# Minibinder substitutions against a GntR family regulator

The target is a DNA-binding GntR family transcriptional regulator from Actinomycetes, possibly just one domain of it.

Target sequence: MSVDSDGPEPIYRQIAAVITGRIADGTYAPNRLVPSEAAVCEEFGVSRRTARSAYQVLAEQGLVVTAPGKGTYVAPRQGSSKGKEH

Starting minibinder: SNEEEEEEEEEEEEAISRRALQRIIVRLTIYLLDRGADGAIEVIRIFTRLMRGEDDDEAFEELERVIEGMDEELKREILRVFNEIFEYKERQ

Co-folded model of the target and the binder:
Amino acid sequence: MSVDSDGPEPIYRQIAAVITGRIADGTYAPNRLVPSEAAVCEEFGVSRRTARSAYQVLAEQGLVVTAPGKGTYVAPRQGSSKGKEH
Amino acid sequence: SNEEEEEEEEEEEEAISRRALQRIIVRLTIYLLDRGADGAIEVIRIFTRLMRGEDDDEAFEELERVIEGMDEELKREILRVFNEIFEYKERQ
């Protein structure tokens, strides 16, 4: 879909960026589920490992939270104490 | 049949242009996330709305407010990408 398998950026980083854009534009709202790893595999035509790596990037950036038994969801409003610099 | 071929070419060209804009935004997103920039999500939202054809003047004003606190290198790259997209849209 939006990934470029011939480009210089690793596919999993591109998937993470696409999902970030969907979080940013409200397609995936705060505190709501993001697609499963299986759904990511189906959408992007990638391996389970690639989908997992993409979600690891998102988790490291604080954009998603994985809850065992519940799934992965968009993190609550990011940086509420940091939303205003001053 | 000539009309059908022209319509298919126009639809393919528009799809290619949309993919090119999406790739620009994907690269910017990766860039911002790697740097851990505060406000990265807001910047990405603005560019996604811009790609959908929202008002360029409003997008630029909001973008300036969001990036005001960022370092100068980051601001320059974000504004460079904005101008690239703006010029691309003007030629379409």
């Amino acid at each position: 879909m939006s990934v470029d398998s011939d480009g210089p950026e690793p596919i999993y980083r591109q998937i993470a960026a696409v999902i970030t854009g969907r979080i940013a534009d409200g397609t995936y709202a705060p505190n709501r589920l993001v697609p499963s790893e299986a759904a990511v595999c189906e959408e992007f035509g990638v391996s389970r490992r690639t989908a997992r790596s993409a979600y690891q990037v998102l988790a490291e950036q604080g954009l998603v939270v994985t809850a065992p038994g519940k799934g992965t969801y968009v993190a609550p409003r990011q940086g509420s104490s940091k939303g205003k610099e001053h | 049949s000539n009309e059908e071929e022209e319509e298919e070419e126009e639809e393919e060209e528009e799809a290619i242009s949309r993919r090119a804009l999406q790739r620009i935004i994907v690269r910017l997103t990766i860039y911002l996330l790697d740097r851990g920039a505060d406000g990265a999500i807001e910047v990405i939202r603005i560019f996604t709305r811009l790609m959908r054809g929202e008002d360029d003047d409003e997008a630029f004003e909001e973008l300036e407010r969001v990036i005001e606190g960022m370092d100068e290198e980051l601001k320059r790259e974000i504004l460079r990408v904005f101008n690239e997209i703006f010029e691309y849209k003007e030629r379409q």

All structures and effects on binding described here come from computation, not measurement.

## p.Ile30Asn + p.Leu33His + p.Asp34Tyr

These substitutions lie in the binder's first helix. Ile30 rests against the target's Glu9, Arg13 and Gln14. Leu33 touches target Thr20 and Gln61, with a backbone hydrogen bond to the latter, and Asp34 forms a salt bridge with target Arg13.

Predicted binding is far weaker, and the mutant has no reliable placement on the target. Losing nonpolar surface and a charge pair together may explain this, though the effects cannot be separated. The starting design remains the parent sequence.

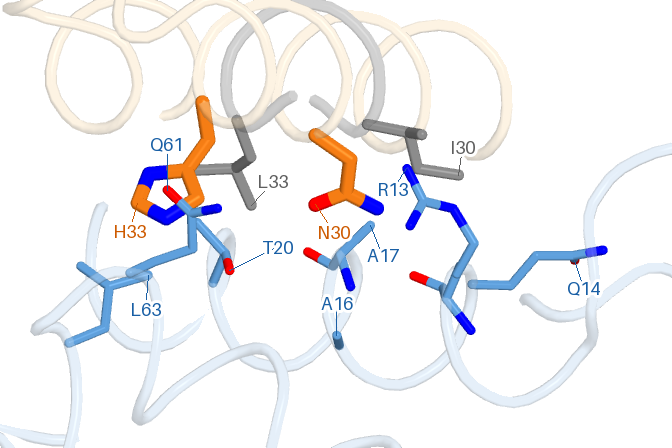
The mutant's p.Ile30Asn and p.Leu33His are overlaid on the parent's pose near target Arg13, Gln14, Thr20 and Gln61, with old side chains gray, new ones orange and target residues blue. Only one of the repeated predictions is pictured each time, with dashes for its possible hydrogen bonds; the text goes by what most predictions agree on, which may be fewer bonds.

## p.Ile25Leu

Binder Ile25, in the first helix, has no lasting contact with the target. Computed binding is essentially unchanged with leucine.

Leu25 reaches target Met1, as do binder Gln22 and Val26. A chain end is often mobile, so touching it may be worth little. The substitution is not kept.

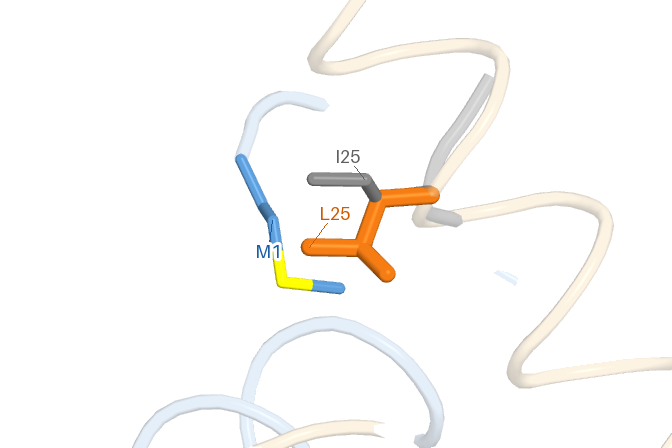
Binder p.Ile25Leu is shown with target Met1.

## p.Gln22Glu

Gln22, a turn earlier in the same binder helix, only grazes target Ser2. The predicted effect of glutamate is neutral.

Glu22 and binder Val26 now meet target Met1, but the new charge gains no salt bridge, which may be why it matters so little. The parent sequence stays as it is.

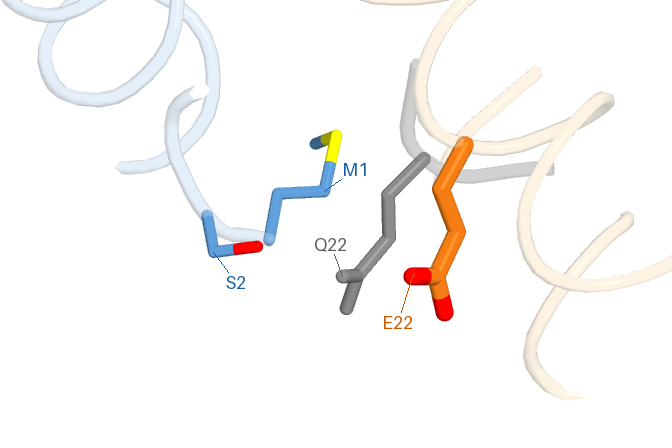
Binder p.Gln22Glu is shown with target Met1 and Ser2.

## p.Val26Ser

From the first helix, binder Val26 sits against Gln14 and Ala17 on a target helix. Serine is predicted to destabilize the complex severely.

No convincing bound arrangement emerges. Serine is small and polar, and probably cannot cover the surface that valine's methyl groups shield from water. Valine stays.

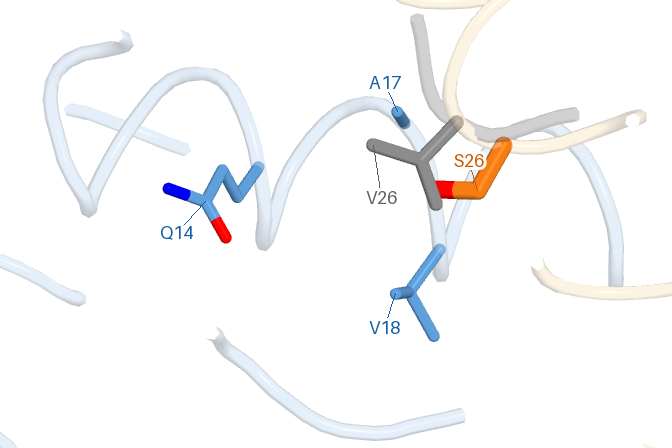
Binder p.Val26Ser is shown with target Gln14, Ala17 and Val18.

## p.Ile41Glu

Ile41, in the binder's second helix, contacts target Ala24 and Leu63. Glutamate here is expected to reduce affinity sharply.

The mutant cannot be positioned with any certainty. Burying a carboxylate against nonpolar side chains costs it its surrounding water without supplying a partner, a likely reason for the loss. The substitution is dropped.

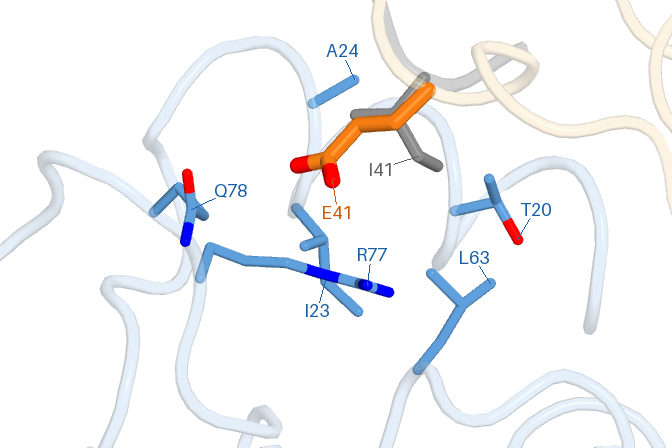
Binder p.Ile41Glu is shown with target Ile23, Ala24, Leu63 and nearby residues.

## p.Asp34Gln

This mutant alters only binder Asp34, the salt-bridge partner of target Arg13. Computed binding goes down.

Gln34 merely brushes the arginine, and binder Leu33 loses touch with target Thr20. A neutral amide can form hydrogen bonds but cannot supply an opposite charge, so the ion pair appears to contribute. Aspartate is retained.

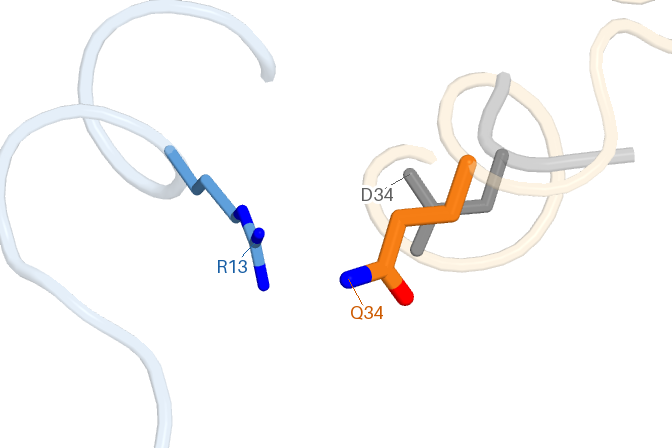
Binder p.Asp34Gln is shown with target Arg13.

## p.Arg52Lys

In the second helix, binder Arg52 forms a salt bridge with target Asp25. Predicted binding is about the same with lysine.

Lys52 preserves the bridge, suggesting that either long, positive side chain can serve. The parent sequence keeps arginine.

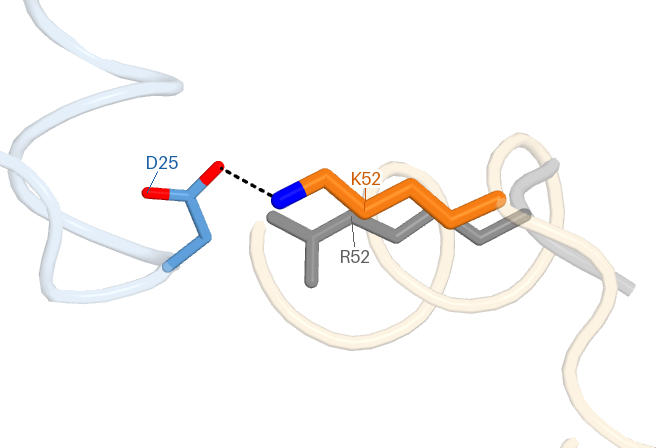
Binder p.Arg52Lys is shown with target Asp25.

## p.Val26Ile

Binder Val26, which lies against target Gln14 and Ala17, gains one carbon. The substitution is expected to enhance affinity.

Ile26 holds those contacts and extends to target Val18. It keeps valine's branching near the backbone while apparently covering more nonpolar surface. This mutant becomes the parent sequence.

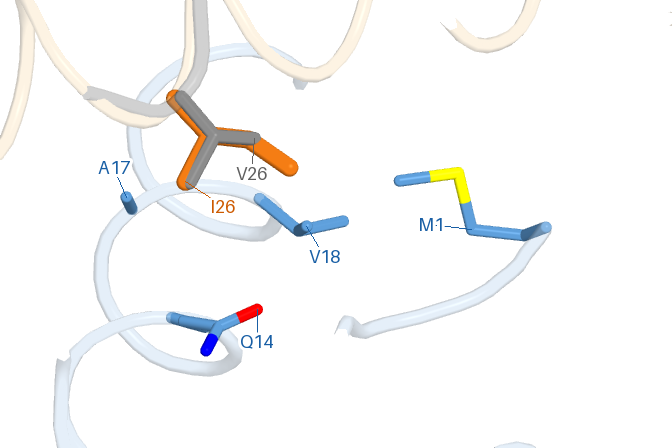
Binder p.Val26Ile is shown with target Met1, Gln14, Ala17 and Val18.

## p.Thr48Ile

Thr48, in the binder's second helix, touches target Asp25. Isoleucine is predicted to stabilize the complex.

Ile48 still meets Asp25 and adds target Gly21 and Met1, while binder Ile26 also picks up Met1. Glycine has no side chain, so it leaves an open patch on the target helix that a larger nonpolar group can plausibly fill. The substitution joins p.Val26Ile in the parent sequence.

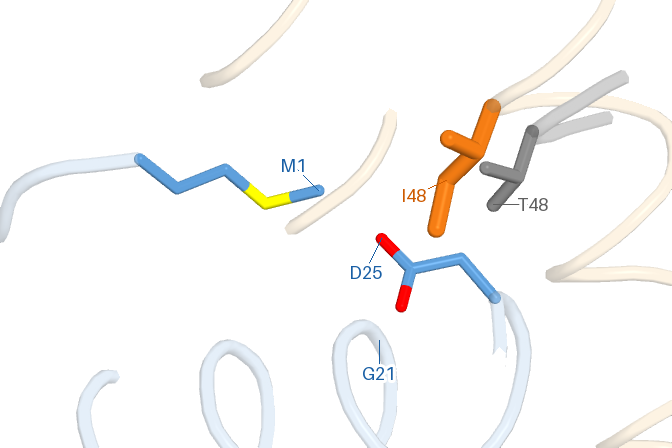
Binder p.Thr48Ile is shown with target Met1, Gly21 and Asp25.

## p.Ile41Val

Binder Ile41, in contact with target Ala24 and Leu63, is shortened by one carbon. Computed binding hardly moves.

Val41 retains Ala24 but no longer reaches Leu63, and binder Leu33 slips off target Thr20. Taken with the glutamate mutant, this suggests that nonpolar character matters more here than exact length. Isoleucine remains.

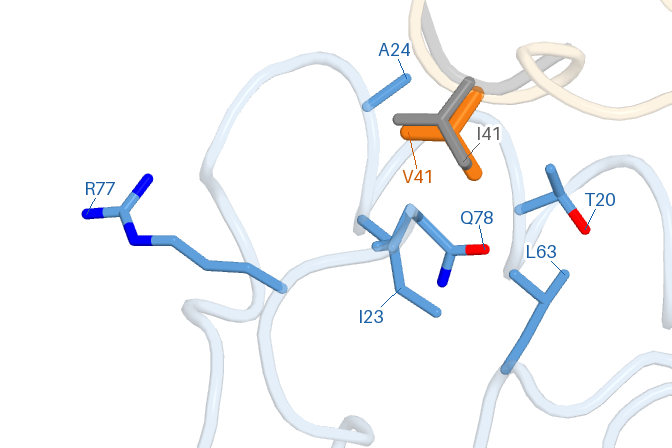
Binder p.Ile41Val is shown with target Ile23, Ala24, Leu63 and nearby residues.

## p.Glu6Asp + p.Ile26Thr + p.Asp38Glu

Neither binder Glu6, in the first helix, nor Asp38, in a loop, engages the target consistently. Ile26 now contacts target Met1, Gln14 and Val18. The predicted effect of the combination is neutral.

Asp6 and Glu38 also make no lasting contact. Thr26 keeps only target Gln14, while binder Ile25 and Thr29 take up contact with target Met1. Threonine shares valine's branched shape, which may help explain why it is tolerated here while serine alone is not, although the accompanying substitutions blur the comparison. None is carried forward.

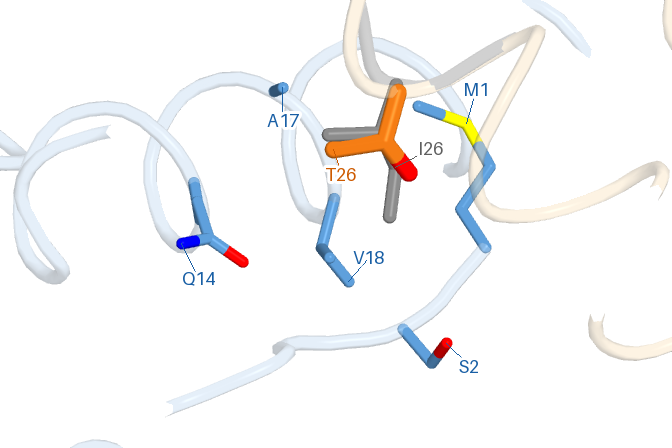
Binder p.Ile26Thr is shown with target Met1, Gln14, Val18 and nearby residues.

## p.Ile26Ala + p.Ile44Tyr + p.Arg52Ser

Binder Ile26 lies against target Met1, Gln14 and Val18. In the second helix, Ile44 touches target Ala24 and Arg52 pairs with target Asp25. Computed binding goes down steeply.

The mutant has no trustworthy bound position. Alanine may leave a gap, tyrosine may crowd a close approach between helices, and serine removes a charge pair. Any of these could contribute, and the parent sequence is unchanged.

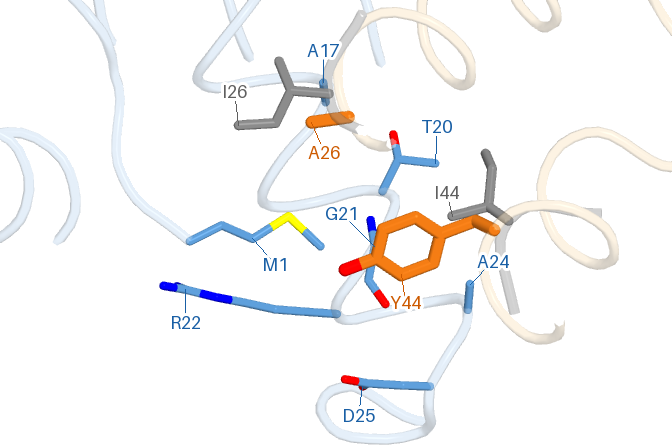
The mutant's p.Ile26Ala and p.Ile44Tyr are overlaid on the parent's pose near target Ala17, Thr20, Gly21 and Ala24.

## p.Thr29Ser

Binder Thr29, in the first helix, nestles against target Ala17 and Thr20. The predicted effect of removing its methyl group is negative.

Ser29 touches only Ala17, so that methyl probably supplies a useful fit against Thr20. Binder Arg45 also comes close to target Arg77, and their like charges may add to the cost. Threonine stays.

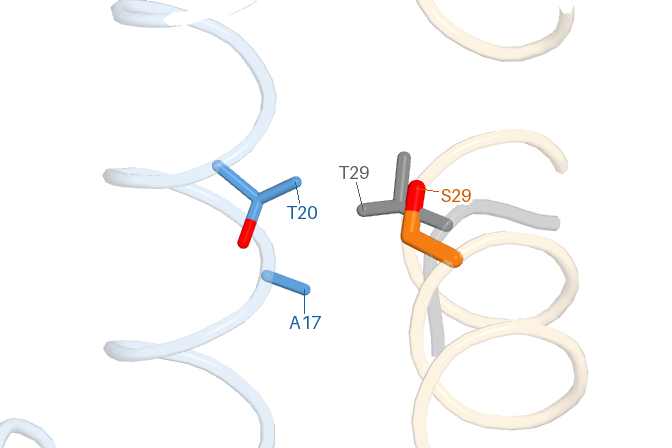
Binder p.Thr29Ser is shown with target Ala17 and Thr20.

## p.Ile30Met

Binder Ile30 sits against target Glu9, Arg13 and Gln14, whose side chains offer nonpolar stems beneath polar tips. Methionine is expected to reduce affinity greatly.

Met30 touches the same residues, so the contacts do not explain the result. One possibility is that a flexible, unbranched chain fits less snugly than compact isoleucine. The substitution is not adopted.

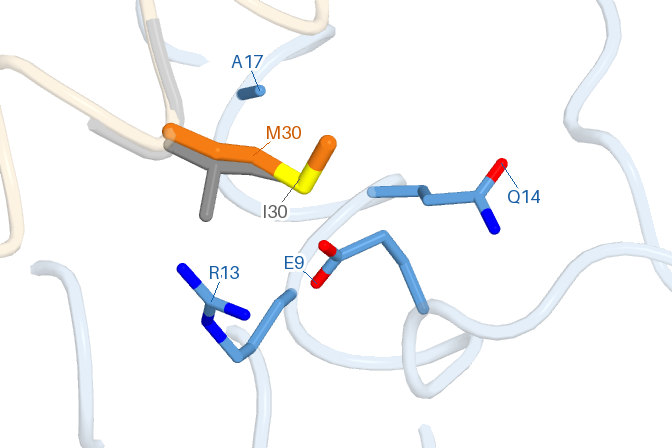
Binder p.Ile30Met is shown with target Glu9, Arg13, Gln14 and Ala17.

## p.Arg23Ala + p.Ile25Glu + p.Ile26Val

In the parent sequence, Arg23 leans on target Asp4 and forms a salt bridge with it. Ile25 skims target Met1, and Ile26 meets target Met1, Gln14 and Val18. Predicted binding is much weaker for this mutant.

Ala23 has no lasting contact, Glu25 just grazes target Gly21, and Val26 keeps only Gln14. Binder Leu33 also loses target Thr20. The return to valine reverses an earlier gain, but the missing salt bridge and new negative charge may matter too. All three substitutions are discarded.

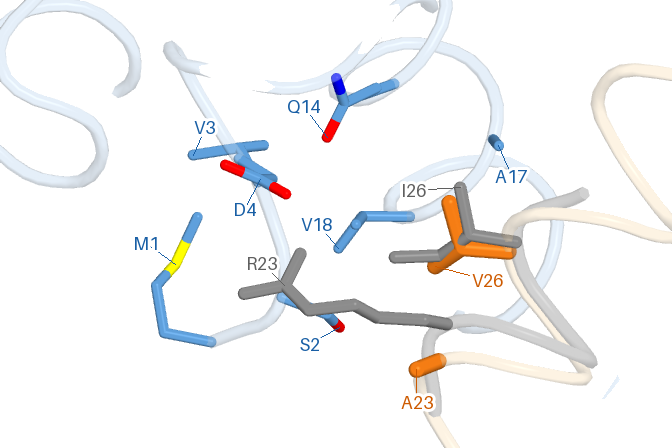
Binder p.Ile26Val and p.Arg23Ala are shown with target Met1, Asp4, Gln14, Val18 and nearby residues.

## p.Arg45Val

Binder Arg45, in the second helix, rests against target Ala24. Valine is predicted to destabilize the complex strongly.

Val45 still touches Ala24, and binder Leu33 loses target Thr20. That loss also accompanies the neutral p.Ile41Val, so the contacts hardly account for so large an effect. Arginine's length, its charge or its greater preference for helices may be involved. It remains in the parent sequence.

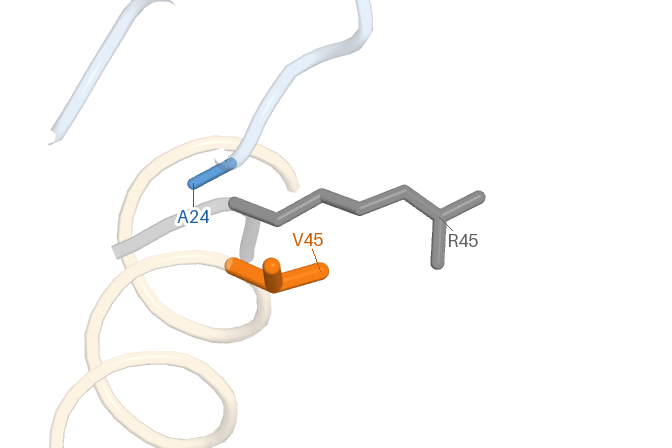
Binder p.Arg45Val is shown with target Ala24.

## p.Leu33Val

Binder Leu33 contacts target Thr20 and Gln61 and makes a backbone hydrogen bond to Gln61. With valine, predicted binding is weaker.

All of these interactions survive, leaving the cause uncertain. Valine is shorter and less suited to a helix, so it may fill the site less well. Leucine is kept.

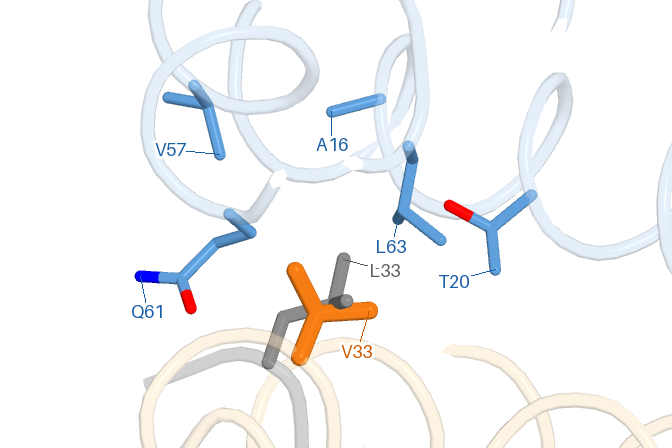
Binder p.Leu33Val is shown with target Thr20, Gln61 and nearby residues.

## p.Gln22Glu + p.Ile44Val + p.Arg91Gln

Binder Gln22 now touches target Met1, and Ile44 touches target Ala24. Arg91, in the fourth helix, has no regular partner on the target. Computed binding goes up.

Glu22 and Val44 keep the same partners, and Gln91 still has none. Elsewhere, binder Leu33 trades target Thr20 for Ala16, and Ile41 gains target Ile23. Binder Arg23 no longer lies against target Asp4 but retains the salt bridge.

A smaller residue at position 44 may let the helices settle differently. Although p.Gln22Glu was neutral alone in an earlier parent sequence, no substitution can be credited individually here. All three are carried forward.

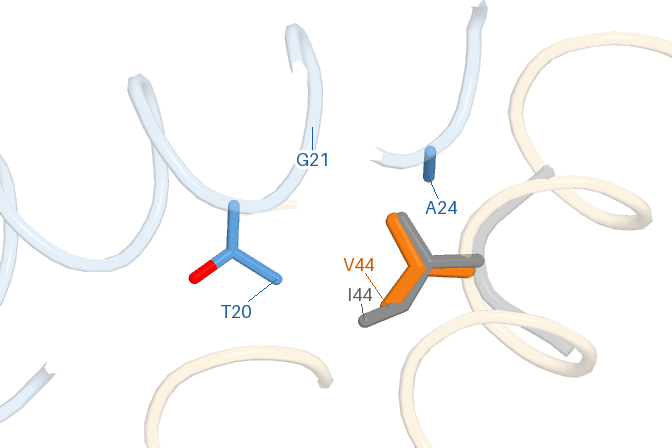
Binder p.Ile44Val is shown with target Thr20, Gly21 and Ala24.

## The resulting design

That last mutant is the best design overall, with p.Gln22Glu + p.Val26Ile + p.Ile44Val + p.Thr48Ile + p.Arg91Gln relative to the start. Its interface is modelled with confidence, and its predicted binding is far stronger than the starting design's.

Final minibinder: SNEEEEEEEEEEEEAISRRALERIIIRLTIYLLDRGADGAIEVVRIFIRLMRGEDDDEAFEELERVIEGMDEELKREILRVFNEIFEYKEQQ

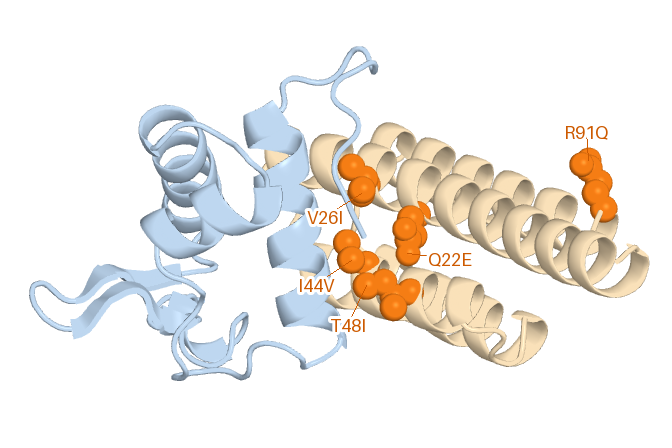
The whole final complex shows the target in pale blue and the binder in pale orange, with side chains that differ from the start as orange spheres.

## What this target wants from a binder

The predictions favor closely fitted, mostly nonpolar side chains from the binder's first two helices, laid along the target helix that carries Arg13 to Asp25. In the first helix, they favor Ile26 reaching target Val18, Thr29 against target Ala17 and Thr20, Ile30 against target Glu9, Arg13 and Gln14, and Leu33 beside target Gln61.

In the second helix, they favor isoleucine or valine at 41 near target Ala24, and Ile48 over target Gly21. Arg45 is worth keeping, although its role is unclear. Valine suits position 44, on the evidence of a combined mutant only.

Complementary charges flank this core. The predictions favor binder Asp34 opposite target Arg13, and accept arginine or lysine at 52 opposite target Asp25. Binder Arg23 pairs with target Asp4, but its contribution is never isolated. Extra contact with target Met1 alone seems to offer little.

The predictions argue against serine at binder positions 26 and 29, methionine at 30, valine at 33 and 45, glutamine at 34 and glutamate at 41. Several of these keep the original contacts, so a replacement needs a suitable shape as well as the same neighbors.